The target is a heavy metal transport detoxification protein from Thermoanaerobacterium, possibly a single domain of it: MIKDVKLNVEGLSCPDCSKKIEQALASQEGVKEAKVLFTTGVAKVKFDDGVIGLDKIKSVIKSFGFNVSD

The starting binder is a nanobody (VHH): QLQLVETGGGLVKPGGSLRLSCVVSGFTVYDYGMAWVRQAPGKELEWVSDIFAIVNIAYYADSVKGRFTISTDNAKNTLYLQMSSLKPEDTAVYYCARVAEGSGSGYAYWGQGTQVTVSS

The site is mostly helical, taking in target residues from Cys17 to Ser27 and from Lys56 to Phe64, with Gln28, Gly65 and Phe66 in adjoining loops. The nanobody's CDR2 lays Phe52, Ile54, Val55, Ile57 and Tyr59 across the helices, while CDR1 and CDR3 make backbone hydrogen bonds. Numbering is sequential along each chain and follows no antibody scheme.

Structures and outcomes are computed, not measured: each binding change reflects how a structure predictor rates that variant's interface. Each design alters the reference, the best binder so far, and is compared with it.

The first design changes isoleucine 54 to glutamine and isoleucine 57 to glutamate. Ile54 rests on target Lys56, Ser59 and Val60, and Ile57 on target Ala24. Computed binding goes down sharply, and no reliable pose emerges. Polar side chains probably suit this largely nonpolar patch poorly, though the two effects cannot be separated.

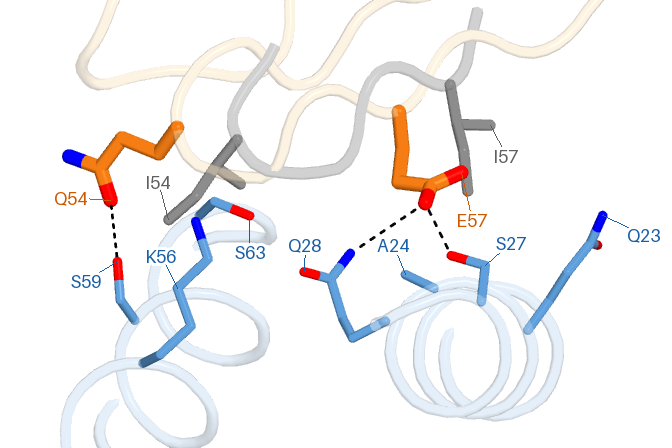
Isoleucine 54 to glutamine and isoleucine 57 to glutamate, with old side chains gray, new ones orange and target residues, including Ala24, Lys56 and Ser59, blue. Here and below, any dashes link polar atoms that lie close in one sampled model; the text goes by what most predictions agree on, which may be fewer bonds.

The next design takes tyrosine 32 to asparagine and phenylalanine 52 to isoleucine. Tyr32, in CDR1, grazes target Ser63, while Phe52 lies against target Ser63 and Phe64. The pair underperforms in silico and cannot be placed with confidence. One possible cause is the loss of a flat ring against target Phe64.

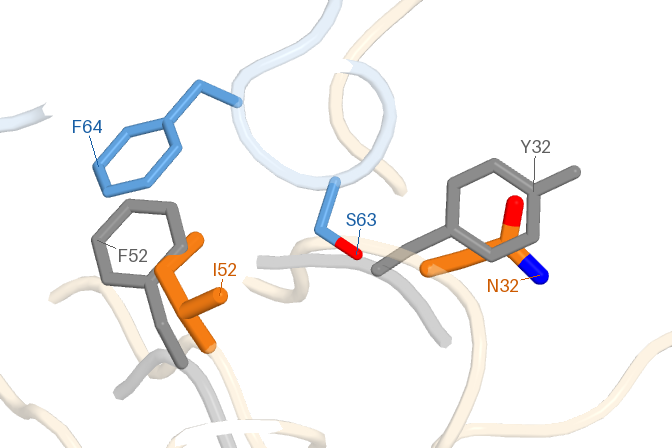
Tyrosine 32 to asparagine and phenylalanine 52 to isoleucine, beside target Ser63 and Phe64.

Within CDR1, tyrosine 30 goes to lysine and tyrosine 32 to aspartate. These rings only brush target Lys56 and Ser63, respectively. The result is a predicted loss, with an uncertain pose. The new lysine might repel target Lys56, or the tyrosines might help shape their own loop.

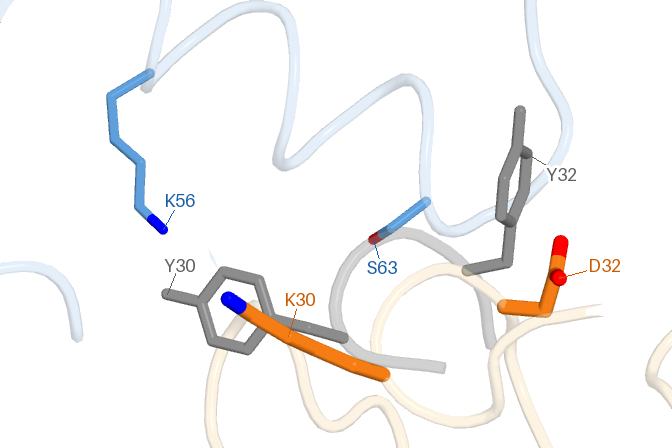
Tyrosine 30 to lysine and tyrosine 32 to aspartate, near target Lys56 and Ser63.

In CDR3, glycine 102 to serine alters a residue whose backbone hydrogen-bonds to that of target Gly65. Computed binding goes up, and this design becomes the reference. Ser102 bonds to the target's Gly65 backbone and leans on its Phe66. Binder Glu101 also settles against target Cys17 and Phe64, pairing backbones with the latter, so the serine seems to help seat this stretch of CDR3.

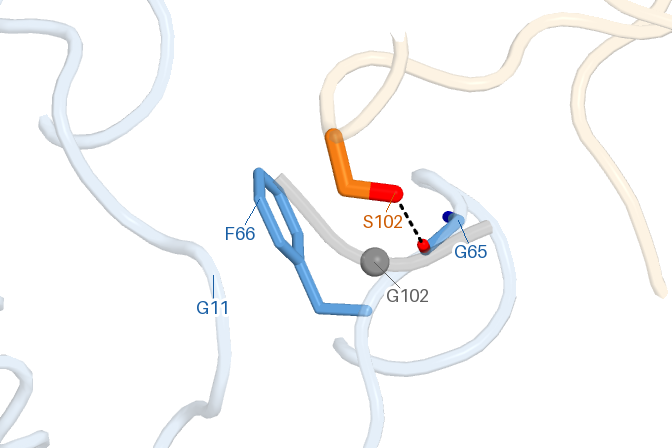
Glycine 102 to serine near target Gly65 and Phe66, with the old binder overlaid on the new pose.

Glycine 33 to phenylalanine adds a ring where CDR1 makes a backbone-to-backbone hydrogen bond with target Ser63. The predicted loss is large, and no dependable pose remains. Such a close approach probably leaves no room for the ring.

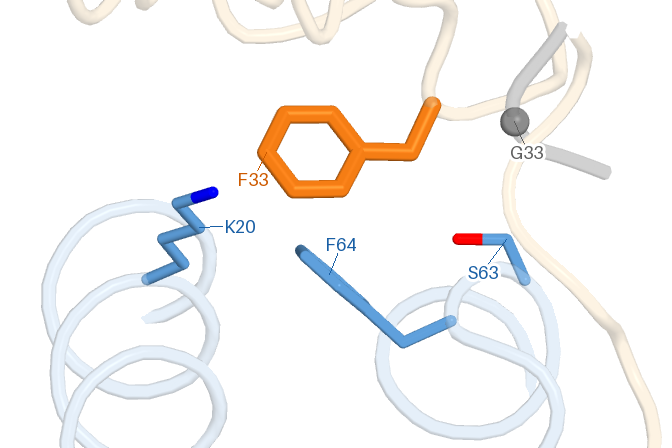
Glycine 33 to phenylalanine, with target Lys20, Ser63 and Phe64.

Another design pairs tyrosine 32 to glutamate with phenylalanine 52 to arginine. Tyr32 skims target Lys62 and Ser63, and Phe52 covers target Ser63 and Phe64. It is far inferior by the score, and its placement is unclear. Burying a charge against target Phe64 could be costly, although the glutamate may contribute.

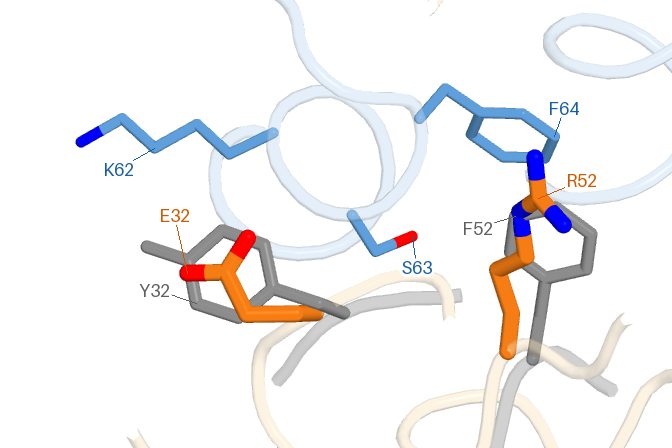
Tyrosine 32 to glutamate and phenylalanine 52 to arginine, with target Lys62, Ser63 and Phe64.

Aspartate 31 to tyrosine comes with valine 99 to tryptophan. Asp31 in CDR1 lightly meets target Ser63, and Val99 in CDR3 just reaches target Ser63, Phe64 and Gly65. Computed binding falls steeply. Without a trustworthy pose, crowding by tryptophan is only a plausible explanation.

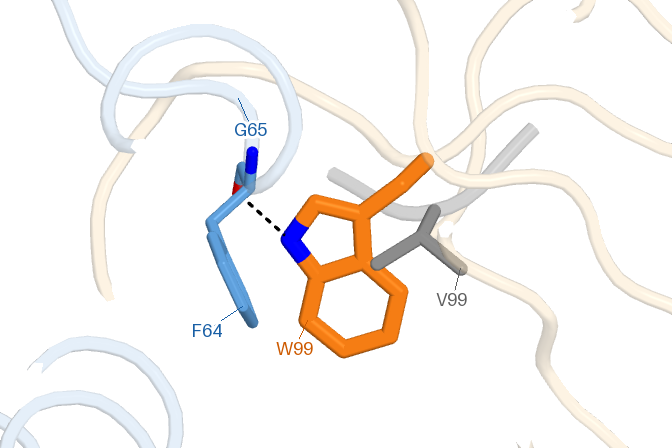
Valine 99 to tryptophan, beside target Phe64 and Gly65.

Glycine 33 to leucine and phenylalanine 52 to tryptophan enlarge both the residue bonded to target Ser63 and the ring lying on target Ser63 and Phe64. This design underperforms badly in silico, with no convincing pose. The earlier result at position 33 makes leucine the likelier cause.

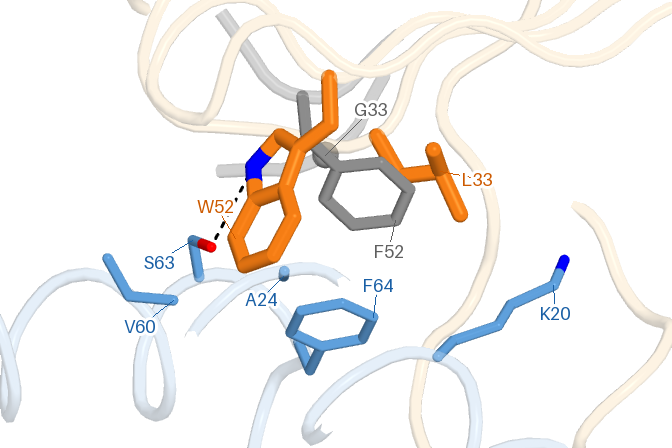
Glycine 33 to leucine and phenylalanine 52 to tryptophan, among target Lys20, Val60, Ser63 and Phe64.

The following design changes glycine 33 to alanine and isoleucine 57 to valine. Gly33 holds its bond to target Ser63, while Ile57 only grazes target Ala24 and Ser27 in this reference. A large predicted loss follows, and the pose is unresolved. Even a methyl group may be too much at position 33, though the valine's part is unknown.

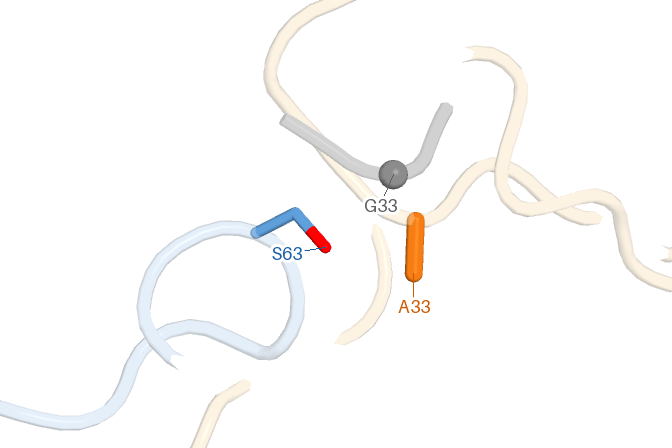
Glycine 33 to alanine, next to target Ser63.

Phenylalanine 52 to tryptophan is next combined with alanine 100 to glutamate. Phe52 sits on target Ser63 and Phe64, and Ala100 in CDR3 has marginal contact with target Phe64 and Gly65. The design outperforms the reference in silico, and both replacements carry forward. Trp52 keeps the ring contacts and adds a hydrogen bond to the target's Ser63 backbone, Glu100 stays peripheral, and binder Tyr59 gains a hydrogen bond to target Gln23. The new bonds may help, but neither replacement can be credited alone.

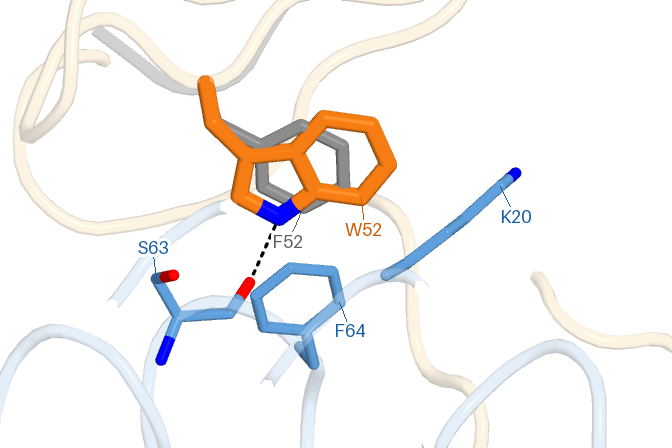
Phenylalanine 52 to tryptophan, with target Lys20, Ser63 and Phe64.

Tyrosine 32 to phenylalanine removes the hydroxyl from a ring that brushes target Lys62 and Ser63. Computed binding is essentially unchanged, so the reference keeps tyrosine. Phe32 makes the same light contacts, suggesting that the hydroxyl matters little.

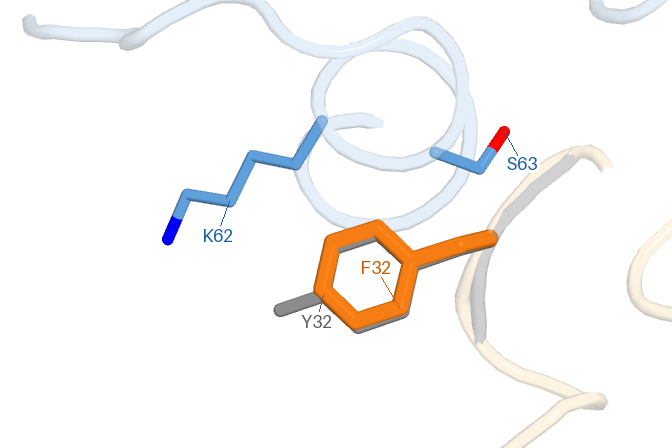
Tyrosine 32 to phenylalanine, near target Lys62 and Ser63.

Valine 99 to glutamate introduces a charge where valine just reaches target Ser63, Phe64 and Gly65. The design is far inferior by the score and has no reliable pose. A carboxylate beside target Phe64 probably sheds water without finding a compensating partner.

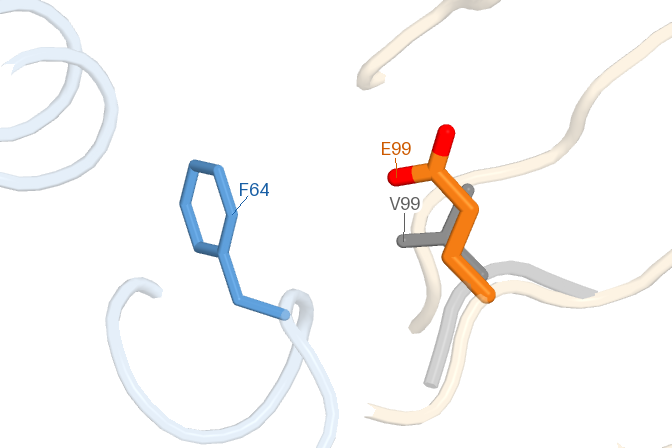
Valine 99 to glutamate beside target Phe64, with the variant overlaid on the earlier design's pose.

Valine 99 to isoleucine adds one carbon at the same spot by target Ser63, Phe64 and Gly65. Computed binding goes down a long way. Ile99 touches the same residues just as lightly, so the contacts do not explain the drop; a tight size limit is one possibility.

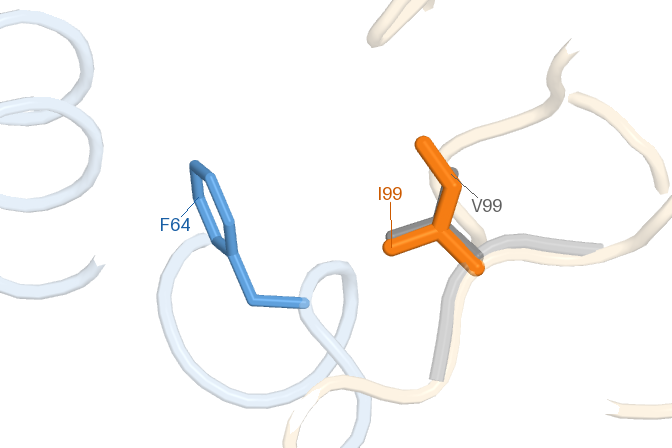
Valine 99 to isoleucine, beside target Phe64.

Tryptophan 52 to phenylalanine is paired with glutamate 100 to phenylalanine. Trp52 lies on target Ser63 and Phe64 and bonds to the former's backbone, while Glu100 skims target Phe64 and Gly65. The outcome is a predicted loss. Phe52 keeps the packing without the bond, Phe100 meets target Gly65, and binder Val99 closes onto target Phe64. The added contact apparently fails to offset losing the bond, the glutamate or both.

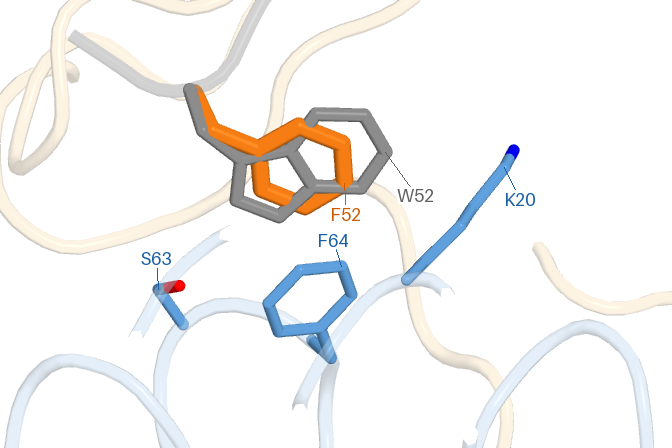
Tryptophan 52 to phenylalanine, with target Lys20, Ser63 and Phe64.

Tryptophan 52 to phenylalanine then comes with tyrosine 59 to tryptophan, altering the residues that hydrogen-bond to target Ser63 and Gln23, respectively. This design is superior by the score and becomes the reference. Phe52 again gives up its bond, but Trp59 bonds to target Gln23 while lying against it and target Lys20, and binder Val99 presses on target Phe64. The broader ring plausibly covers those long side chains better, although it is not tested alone.

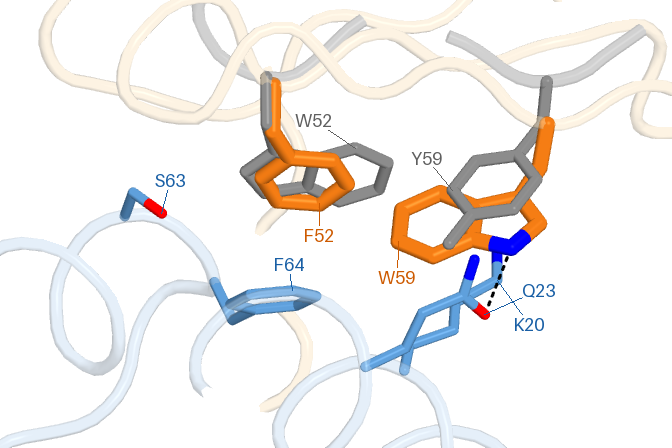
Tryptophan 52 to phenylalanine and tyrosine 59 to tryptophan, with target Lys20, Gln23, Ser63 and Phe64.

The next design changes tryptophan 59 to tyrosine and glutamate 101 to tyrosine. Trp59 engages target Lys20 and Gln23; Glu101 rests on target Cys17, Phe64 and Phe66, with a backbone bond to that Phe64. It underperforms heavily in silico. Tyr101 keeps these contacts and adds packing and a hydrogen bond with target Lys20, but Tyr59 hardly reaches its partners and binder Val99 loosens from target Phe64. Those losses may outweigh the additions, or Tyr101 may itself fit poorly.

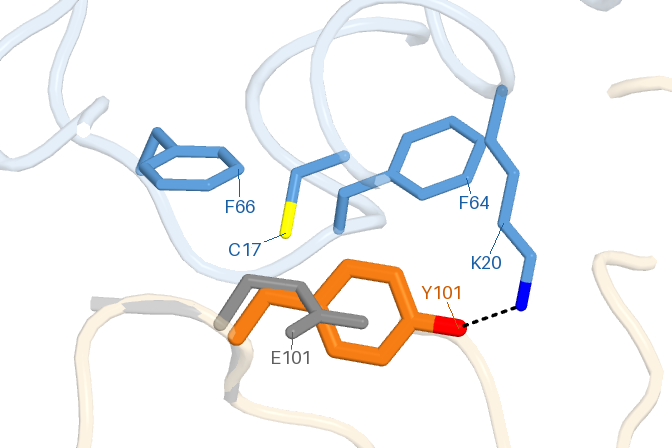
Glutamate 101 to tyrosine, among target Cys17, Lys20, Phe64 and Phe66.

Aspartate 50 to asparagine neutralizes a CDR2 residue that forms a salt bridge with target Lys20. Computed binding goes down. Asn50 has no lasting contact with the target, and since its shape is similar, the charge is probably what counts.

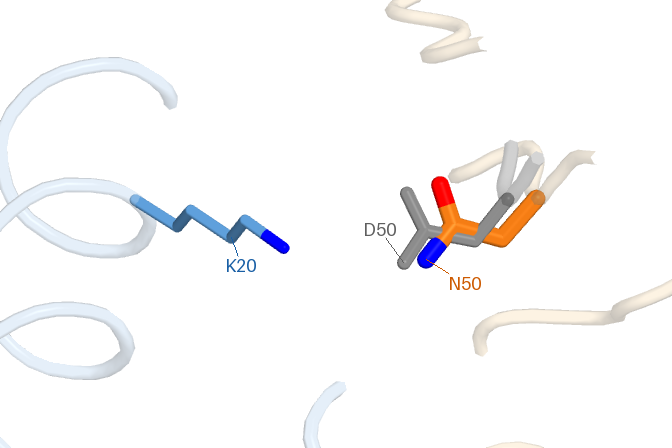
Aspartate 50 to asparagine, near target Lys20.

Glycine 33 to leucine is combined with glutamate 101 to valine. The old residues make backbone bonds to target Ser63 and Phe64, respectively, and Glu101 also lies against target Cys17, Phe64 and Phe66. The predicted loss is large, leaving no credible pose. Crowding at position 33 could account for it, so little is learned about Val101.

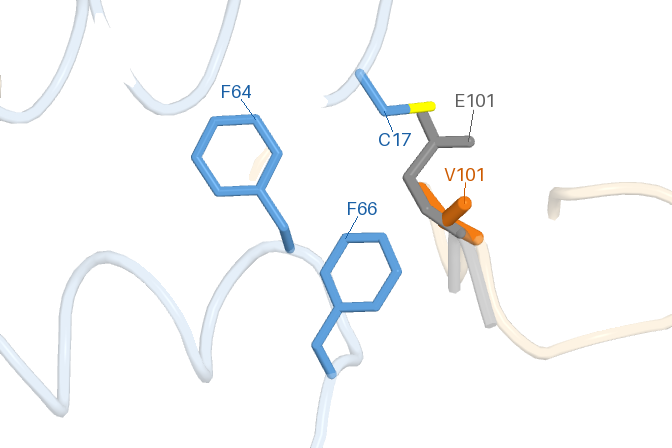
Glutamate 101 to valine, with target Cys17, Phe64 and Phe66.

Tryptophan 59 to glycine accompanies glutamate 100 to histidine. Trp59 covers target Lys20 and Gln23, whereas Glu100 only brushes target Phe64 and Gly65. Computed binding drops sharply. Gly59 makes no stable contact, binder Asp50 loses its salt bridge, and binder Val99 eases off target Phe64. His100 meets target Gly65, and binder Glu101 now pairs with target Lys20. Removing the ring may unsettle the arrangement around that lysine, though histidine could share the blame.

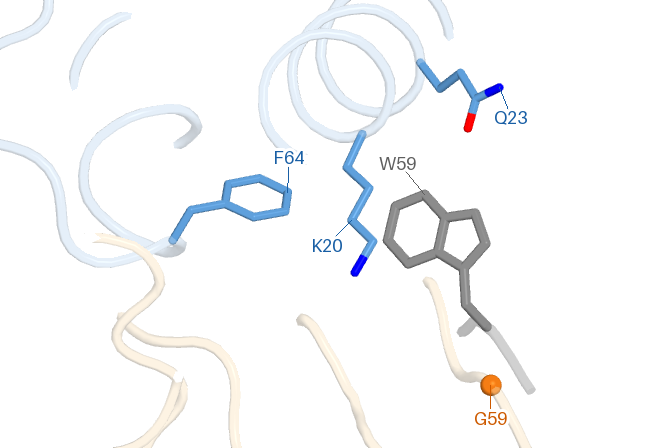
Tryptophan 59 to glycine, with target Lys20, Gln23 and Phe64.

The best design carries tyrosine 59 to tryptophan, alanine 100 to glutamate and glycine 102 to serine, with position 52 back at phenylalanine. It is far superior to the start by the score, and its interface is confidently predicted.

Its sequence is: QLQLVETGGGLVKPGGSLRLSCVVSGFTVYDYGMAWVRQAPGKELEWVSDIFAIVNIAWYADSVKGRFTISTDNAKNTLYLQMSSLKPEDTAVYYCARVEESSGSGYAYWGQGTQVTVSS

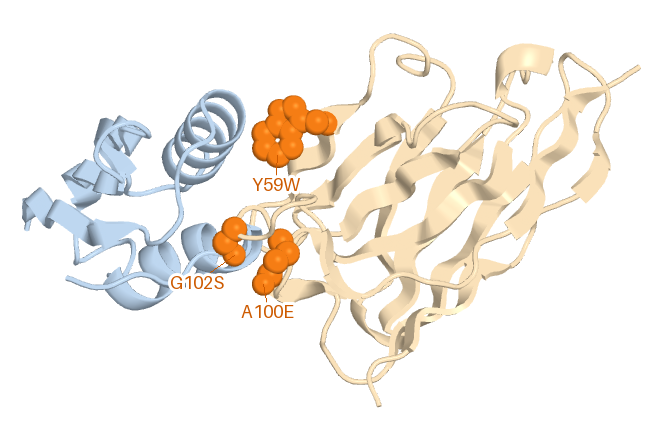
The whole final complex, with the target pale blue, the binder pale orange and side chains that differ from the start as orange spheres.

The predictions favor a binder that fits closely along target Ser63 to Phe66, held by hydrogen bonds to the target's backbone from Gly33, Glu101 and Ser102. Beside target Phe64, they favor valine at binder position 99 and an aromatic ring at 52, either phenylalanine or tryptophan. Around target Lys20 and Gln23, the preferred combination is a negative charge at binder position 50 and tryptophan at 59. Nonpolar side chains at 54, 55 and 57 cover the patch around target Ala24 and Val60, although position 55 is never varied. Binder position 32 accepts tyrosine or phenylalanine, and the separate value of Glu100 is unresolved.

The predictions argue against any side chain at binder position 33, extra bulk or a negative charge at 99, and neutralizing Asp50. Less directly, from paired replacements, they also disfavor polar residues at 54 and 57 and removing the rings at 32, 52 or 59.